# Shaping a nanobody against a TauD/TfdA-like protein

The target is a bacterial protein with a TauD/TfdA-like domain.

Target sequence: MPEPTVGFPAAAADFPGKVLEGIEEDLLRYGLGVVRLDEPLPNDHFRKLGSALGTAIPETAPAVQSYVEDGVVLNLLADAGITQDVSLQPFASNPLSLHSEGSGRSVADQPRYIVLMCVEPGDNSASTVLVPMDEVAAGLDAEDLRLLRATRYADAPGVPTVVRARGDHTVFSFRDFQQDALRWVCEAEGATPDAVNGALGRLLARMYDARGASGVLWSRGLLVVIDNTRFFHGRTAGLPHAAARTRHLKRLRIR

The binder is a nanobody, numbered sequentially rather than by an antibody scheme.

Starting sequence: QVQLVESGGGLVRTGGSLRLSCAASGSISSILVAKWYRQAPGLQREWIATITRKGLKDYASSVEGRFTGSRENEETVYLYLNNLEPEDTAVYYCEVLLDDDFEWYWGQGTQVTVSS

Folding the sequences together gives this model.
């Protein structure tokens, strides 16, 4: 069993070299690249790492602009407390349910990779949770998969189906809606609302029951690249009132 | 100094195939990342594919399943264009990141024309 969340050690001064090469190898093998740097990459190298994986997606949400560097680097300071504002969720201390990034957007508007680097772990104690999509898919029967390959979010033009193939991998565009009802359309032959809602419920159950789930405990210099077509991700609850030091992560989203 | 040369374009019928190549000339260095773009007449340049040195690949949805990127060696990358349609008519460009200076370079473009 691979242990991708342990990662490999490297010196930040060796960038791009072993840092980039090791991340690429682990992304190919696991859909997840983890490197334990002796110190965080400086901003220019962090951006160059992102550009070596694809094209950085601008951070355009108005609510976060004071945290944005160079248009694409989001400085995630865990100081927002608990919120239901989607644009502020990366800053919050509440748990974040499992999802694929941008699940309500077209494939062209979803990131392929999410790059996160810890500048300061702080006293927050929240973990990033990673769940392999292929293991979730292996827990669904053929009829569920047939239905979900024909199911997409309603009222989201251009959104992909909940399940699709990409090479040898099963890709989901899906998030846990918690108490909100998902509005969907399904074009499968013979689909009934009960069958589709049952398939969605079993999908959700598999996401939270996957044995390959792993956690990332942030430490200074830890850098993680998530393939958004290979993993669901989420966050455990943090410590909103007891933290002496604020956690600081940097994020790039890559298309 | 470094120049990128795209080749392999041409005239092809609907449903046909072409192989584009992008090769560095003037200086030898490994291509870390190759990106392919296209620009149809009167439109903006559009990203269509990314291929990294180790073989990570990503494609625009408009071409996924029909176009395939690959590498022959450290200096040359390919883009295979299959099941071509008239809307694929464009000038195709490569942009590469080179290992030795970690800088991006553009090619001059190669014309692909798909006839009915």
């Amino acid at each position: 069993m691979p242990e991708p969340t342990v990662g490999f050690p490297a010196a930040a001064a060796d960038f791009p070299g072993k840092v980039l090469e090791g991340i690429e190898e682990d992304l190919l093998r696991y859909g997840l690249g983890v490197v334990r740097l002796d110190e965080p990459l400086p901003n220019d190298h962090f951006r160059k790492l992102g550009s070596a994986l694809g094209t950085a997606i601008p951070e355009t949400a108005p609510a976060v602009q004071s945290y944005v560097e160079d248009g694409v680097v989001l400085n995630l300071l865990a100081d927002a407390g608990i919120t239901q504002d989607v644009s502020l969720q990366p800053f919050a201390s509440n748990p974040l349910s499992l999802h694929s990034e941008g699940s309500g957007r077209s494939v062209a508007d979803q990131p392929r990779y999410i790059v996160l680097m810890c500048v300061e772990p702080g006293d927050n104690s929240a973990s990033t949770v990673l769940v392999p999509m292929d293991e979730v898919a292996a827990g669904l029967d053929a009829e569920d998969l047939r239905l979900l390959r024909a199911t997409r979010y309603a009222d989201a033009p251009g959104v992909p189906t909940v399940v699709r193939a990409r090479g040898d991998h099963t890709v989901f565009s899906f998030r846990d809606f918690q108490q909100d009802a998902l509005r969907w359309v399904c074009e499968a032959e013979g689909a009934t609302p009960d069958a589709v809602n049952g398939a969605l419920g079993r999908l959700l159950a598999r996401m939270y029951d996957a044995r390959g789930a792993s956690g990332v405990l942030w430490s200074r210099g830890l850098l993680v690249v998530i393939d958004n077509t290979r993993f669901f991700h989420g966050r455990t609850a943090g410590l909103p009132h007891a933290a002496a030091r604020t956690r600081h992560l940097k994020r790039l989203r890559i298309r | 100094q470094v120049q990128l040369v795209e080749s392999g374009g041409g005239l092809v019928r609907t449903g046909g195939s072409l192989r584009l190549s992008c090769a560095a000339s003037g200086s030898i260095s490994s291509i870390l990342v190759a990106k392919w773009y296209r620009q149809a007449p009167g439109l903006q340049r559009e990203w269509i594919a990314t291929i990294t040195r180790k073989g990570l690949k990503d494609y625009a949805s408009s071409v996924e399943g029909r176009f395939t990127g690959s590498r022959e060696n450290e200096e040359t990358v390919y883009l295979y264009l299959n099941n071509l349609e008239p809307e694929d008519t464009a000038v195709y460009y490569c942009e590469v990141l080179l290992d030795d200076d970690f800088e991006w370079y553009w090619g001059q473009g190669t014309q692909v024309t798909v006839s009915s």

The target's site spans an acidic helical stretch from Leu20 to Leu28, another from Lys48 to Leu53, neighboring loops, and strand residues Arg112, Tyr113 and Arg166. All structures and binding outcomes here are computed, not measured experimentally. Each design modifies the incumbent, the best design so far, and is compared with it.

## Design 1: Tyr59→Ala

Tyr59 in CDR2 only grazes the target's Arg166. What happens without its ring?

Prediction: The variant is a far poorer predicted binder, with no reliable placement. So faint a contact cannot explain this; the ring may support the nanobody's own structure.

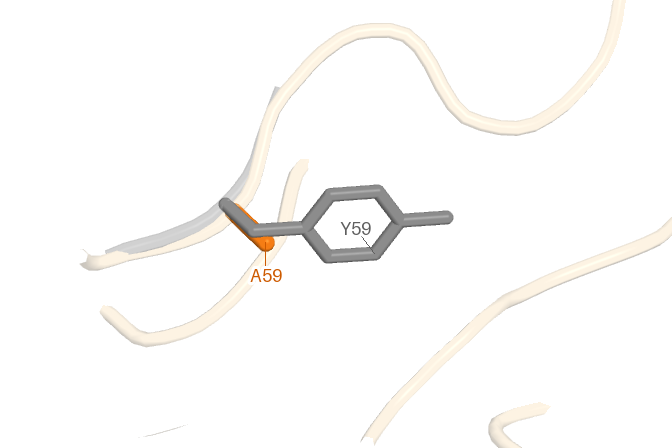
Tyr59→Ala overlaid on the earlier pose, with old side chains gray, new ones orange and target residues blue, though none is near enough to appear here. Only one of the repeated predictions is pictured each time, with dashes for its possible hydrogen bonds; a bond that most other predictions lack is treated as absent in the text.

## Design 2: Leu56→Phe

Leu56 in CDR2 rests against the target's Glu24, Leu27 and Leu28. How does an aromatic replacement fare?

Prediction: It is expected to reduce affinity sharply. The model finds no dependable binding mode, perhaps because a rigid ring fits this space badly.

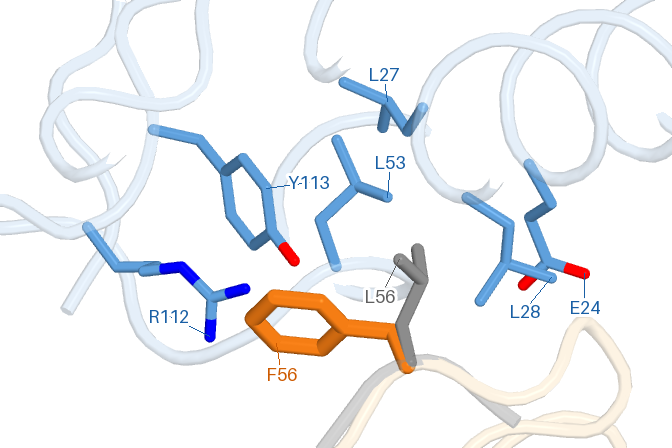
Leu56→Phe overlaid on the earlier pose, with target Glu24, Leu27, Leu28, Leu53, Arg112 and Tyr113.

## Design 3: Lys54→Ala

Lys54 in CDR2 lies along the target's Glu21, Glu24 and Glu25, forming salt bridges with Glu21 and Glu25. What does alanine do?

Prediction: This makes a much poorer predicted binder, whose position is uncertain. Alanine removes both charge and contact surface, and either could matter.

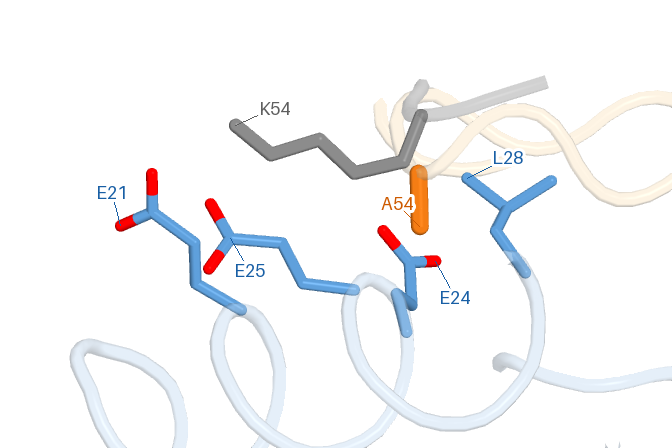
Lys54→Ala overlaid on the earlier pose, with target Glu21, Glu24, Glu25 and Leu28.

## Design 4: Thr52→Ile

Thr52 in CDR2 brushes the target's Glu24 and Ala52. What follows from a larger, nonpolar residue?

Prediction: Affinity is expected to fall steeply, and no convincing complex emerges. Isoleucine may crowd the site, and it has no hydroxyl to offer the nearby carboxylate.

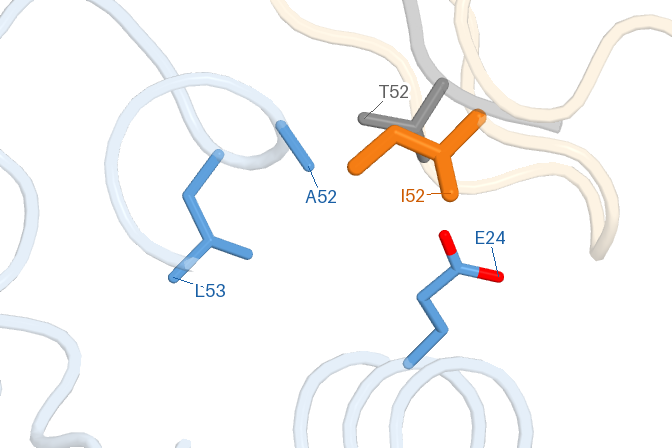
Thr52→Ile, with target Glu24, Ala52 and Leu53.

## Design 5: Lys57→Ile

The backbone of Lys57 in CDR2 hydrogen-bonds to the target's Arg112 and Arg166. Does its side chain matter?

Prediction: The design is a poorer predicted binder. The backbone bonds persist and the binder's Glu103 gains a salt bridge to target Lys48, so the contacts leave the decline unexplained. The starting sequence remains the incumbent.

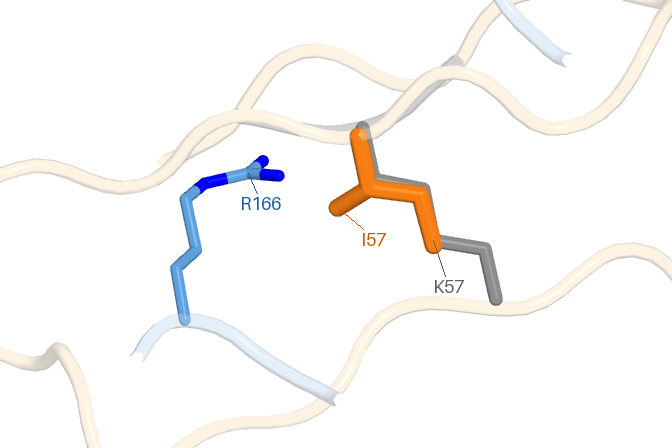
Lys57→Ile, with target Arg166.

## Design 6: Val33→Thr, Arg53→Lys, Leu56→Arg

Val33 in CDR1 sits against the target's Ala52. In CDR2, Arg53 skims target Glu24, while Leu56 meets Glu24, Leu27 and Leu28. What is the combined effect?

Prediction: Together the mutations are expected to enhance affinity, and this becomes the incumbent.

Arg56 forms a salt bridge with the target's Glu24, lies against Leu27, Leu53 and Tyr113, and hydrogen-bonds to Tyr113 and the backbone of Ala52 and Leu53. Thr33 only grazes target Ala52, and Lys53 has no lasting contact. The binder's Asp58 gains a hydrogen bond to target Tyr113, and its Phe102 a backbone bond to target Lys48, while some contacts with target Arg112 disappear. Arginine's flexible stem and hydrogen-bonding tip plausibly suit this mixed pocket, but no mutation is tested alone.

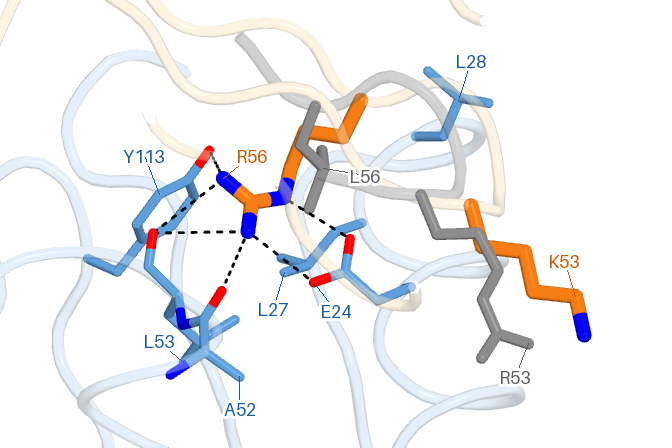
Leu56→Arg and Arg53→Lys, with target Glu24, Leu27, Leu28, Ala52, Leu53 and Tyr113.

## Design 7: Thr33→Leu, Arg56→Tyr, Asp58→Gly

Thr33 lightly touches the target's Ala52, and Arg56 holds the network around target Glu24. Asp58 in CDR2 pairs with target Arg112 and hydrogen-bonds to Tyr113. How does replacing them turn out?

Prediction: The result is a far poorer predicted binder and is set aside. It docks differently: Leu33 meets target Glu24, Tyr56 lies against Glu25, Leu28 and Arg29, and Gly58 has no stable partner. Losing the polar anchors may explain this, though the blame cannot be divided.

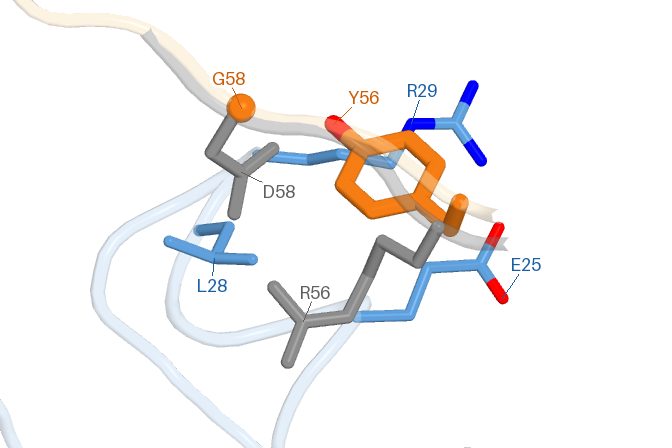
Arg56→Tyr and Asp58→Gly, with the old binder overlaid on the new pose beside target Glu25, Leu28 and Arg29.

## Design 8: Lys54→Val

Lys54 now contacts the target's Glu21 and Glu24, with a salt bridge to Glu21. What does a branched, uncharged residue do?

Prediction: It yields a better predicted binder and is carried forward. Val54 nestles against target Glu24 and Glu25, so a positive charge is dispensable here. Valine may cover the glutamates' carbon stems in a way alanine could not, although alanine was tried in an earlier background.

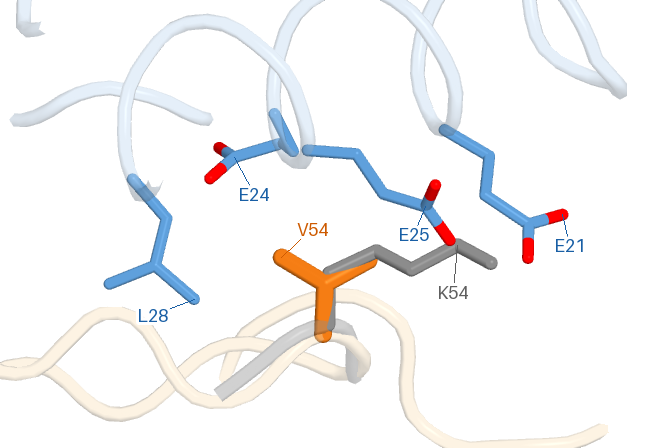
Lys54→Val, with target Glu21, Glu24, Glu25 and Leu28.

## Design 9: Thr52→Ala, Gly55→Ala, Glu103→Asp

In CDR2, Thr52 now hydrogen-bonds to the target's Glu24, and Gly55 brushes target Leu28. Glu103 in CDR3 pairs with target Lys48. What do these small changes add up to?

Prediction: They are expected to reduce affinity, so the incumbent stays. The pose shifts. The binder's Ala52 merely skims target Ala52, Leu53 and Gly54, its Ala55 bonds backbone to backbone with target Leu53, and its Asp103 keeps the salt bridge. The lost hydroxyl or glycine flexibility could be responsible.

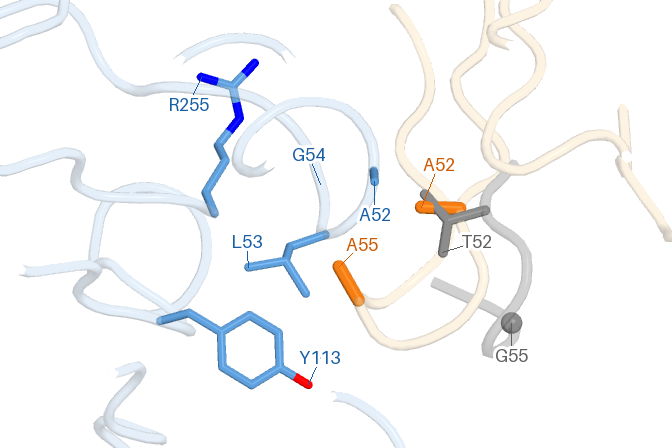
Gly55→Ala and Thr52→Ala, with the old binder overlaid on the new pose beside target Ala52, Leu53, Gly54, Tyr113 and Arg255.

## Design 10: Leu32→Phe

Leu32 in CDR1 just reaches the target's Leu20. How does a ring fare here?

Prediction: This mutation is expected to enhance affinity and joins the incumbent. Phe32 spreads across target Leu20, Glu21 and Glu24, probably covering surface that leucine left open. The binder's Lys53 also gains a salt bridge to target Glu21, and its Phe102 reaches target Gly17.

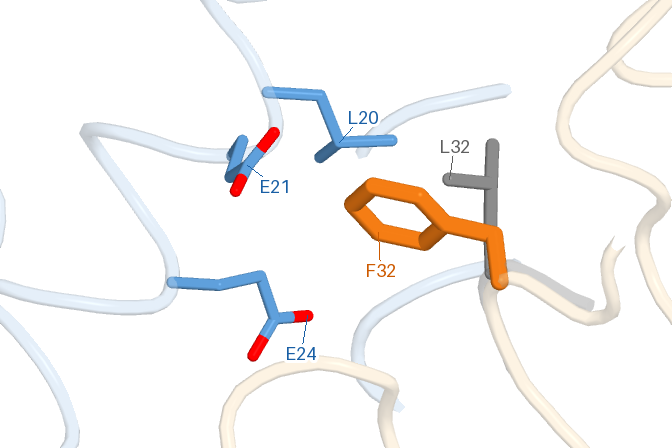
Leu32→Phe, with target Leu20, Glu21 and Glu24.

## Design 11: Val54→Asn

Val54 leans on the target's Glu24 and Glu25. What changes with a polar residue of similar size?

Prediction: The variant is a poorer predicted binder and is dropped. Asn54 touches target Glu24 and Leu28 and hydrogen-bonds to the Glu24 backbone, but the binder's Lys53 loses its bridge to target Glu21. The new bond apparently fails to repay that loss and valine's nonpolar contact.

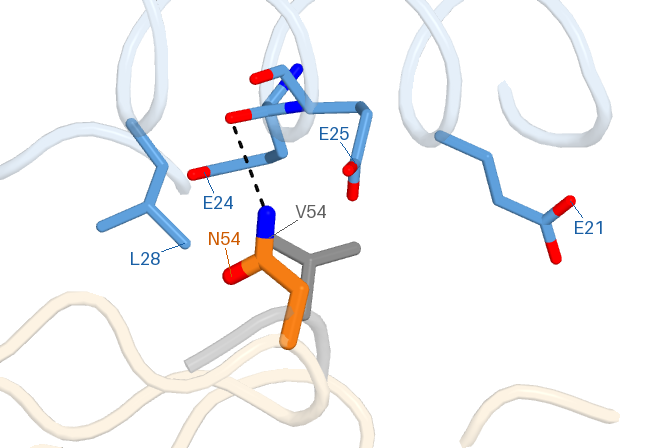
Val54→Asn, with target Glu21, Glu24, Glu25 and Leu28.

## Design 12: Asp99→Arg

Asp99 in CDR3 has no consistent target contact. What comes of reversing its charge?

Prediction: The reversal is expected to reduce affinity greatly and is not kept. Arg99 does form a salt bridge with target Glu21, so contacts alone do not explain the result. It might disturb CDR3 or compete with the binder's Lys53.

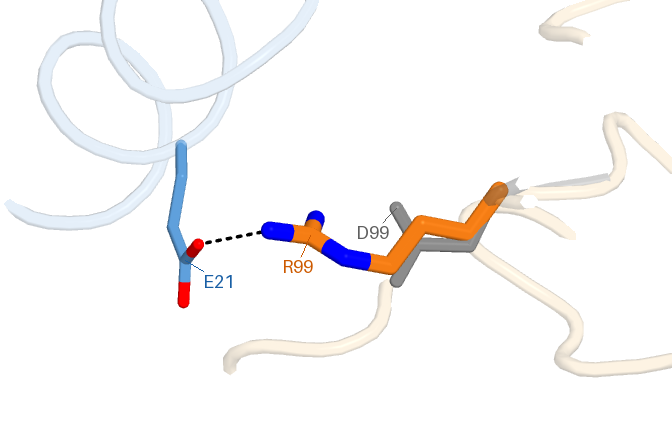
Asp99→Arg, with target Glu21.

## Design 13: Arg56→Tyr

Arg56 links the target's Glu24, Leu27, Ala52, Leu53 and Tyr113. What does tyrosine do as the sole mutation?

Prediction: It gives a much poorer predicted binder with no trustworthy placement, leaving the incumbent unchanged. Together with phenylalanine's result, this suggests that the pocket accepts flexible chains more readily than rings.

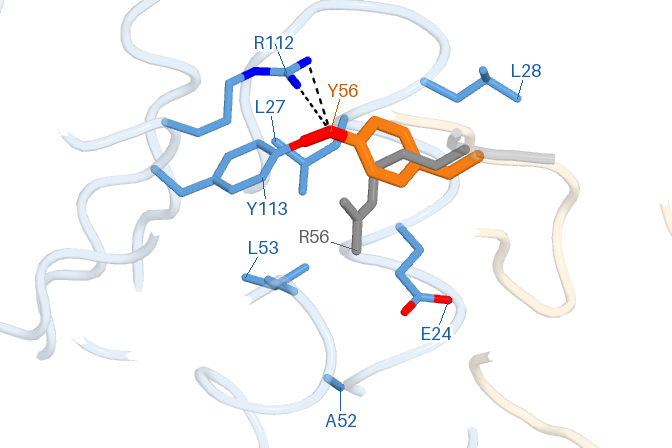
Arg56→Tyr, with target Glu24, Leu27, Leu28, Ala52, Leu53, Arg112 and Tyr113.

## Design 14: Leu97→Val

Leu97 in CDR3 makes glancing contact with the target's Leu20 and Ala52. What is the effect of shortening it?

Prediction: Affinity is expected to drop markedly, and leucine stays. Val97 has no lasting target contact. The binder's Thr33 and Thr52 gain hydrogen bonds to target Ala52 and Glu24, respectively, but its Phe102 loses contact with target Gly17 and its backbone bond to Lys48. Leucine may therefore help position CDR3.

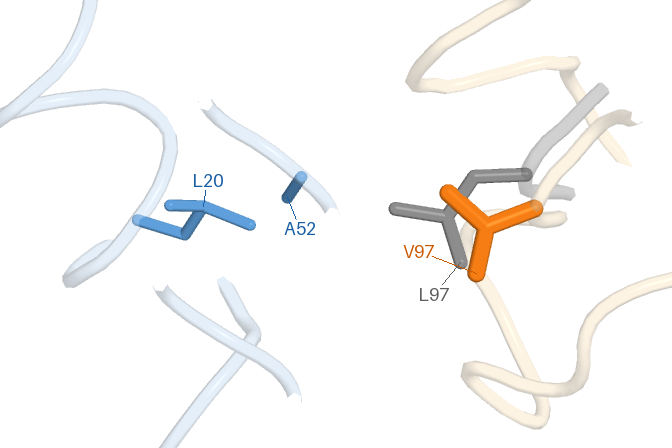
Leu97→Val, with target Leu20 and Ala52.

## The best design

Design 10 is best overall, a far better predicted binder than the start, with a confidently modelled interface. It carries Leu32→Phe, Val33→Thr, Arg53→Lys, Lys54→Val and Leu56→Arg.

Final sequence: QVQLVESGGGLVRTGGSLRLSCAASGSISSIFTAKWYRQAPGLQREWIATITKVGRKDYASSVEGRFTGSRENEETVYLYLNNLEPEDTAVYYCEVLLDDDFEWYWGQGTQVTVSS

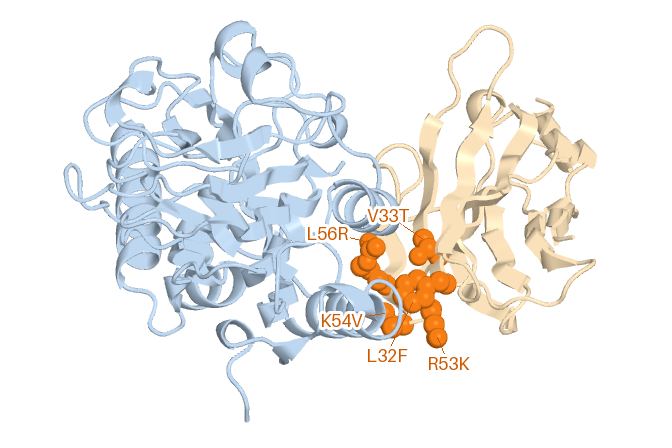
The final complex, with the target pale blue, the binder pale orange and side chains changed from the start as orange spheres.

## What this target wants

Along the target's acidic helix, the predictions favor an aromatic ring at binder position 32 and a compact, branched, nonpolar residue at 54. The favored design also places Lys53 by target Glu21, Arg56 between target Glu24 and Tyr113, and Asp58 against target Arg112 and Tyr113, though the benefits of these substitutions or contacts are not fully separated.

Other modelled contacts come from binder positions never varied: Lys35 bonds to the backbone of target Ser51 and Gly54, Glu64 pairs with target Arg166, and aromatic Phe102 and Trp104 cover the target's Pro16 loop and Ser51 region. Acidic binder position 103 meets target Lys48.

The predictions favor retaining the binder's Thr52, Lys57, Tyr59, Leu97 and Asp99, even where direct contact is sparse. They disfavor rings at 56, alanine or asparagine at 54, and arginine at 99: an added salt bridge or hydrogen bond does not by itself make a better predicted binder.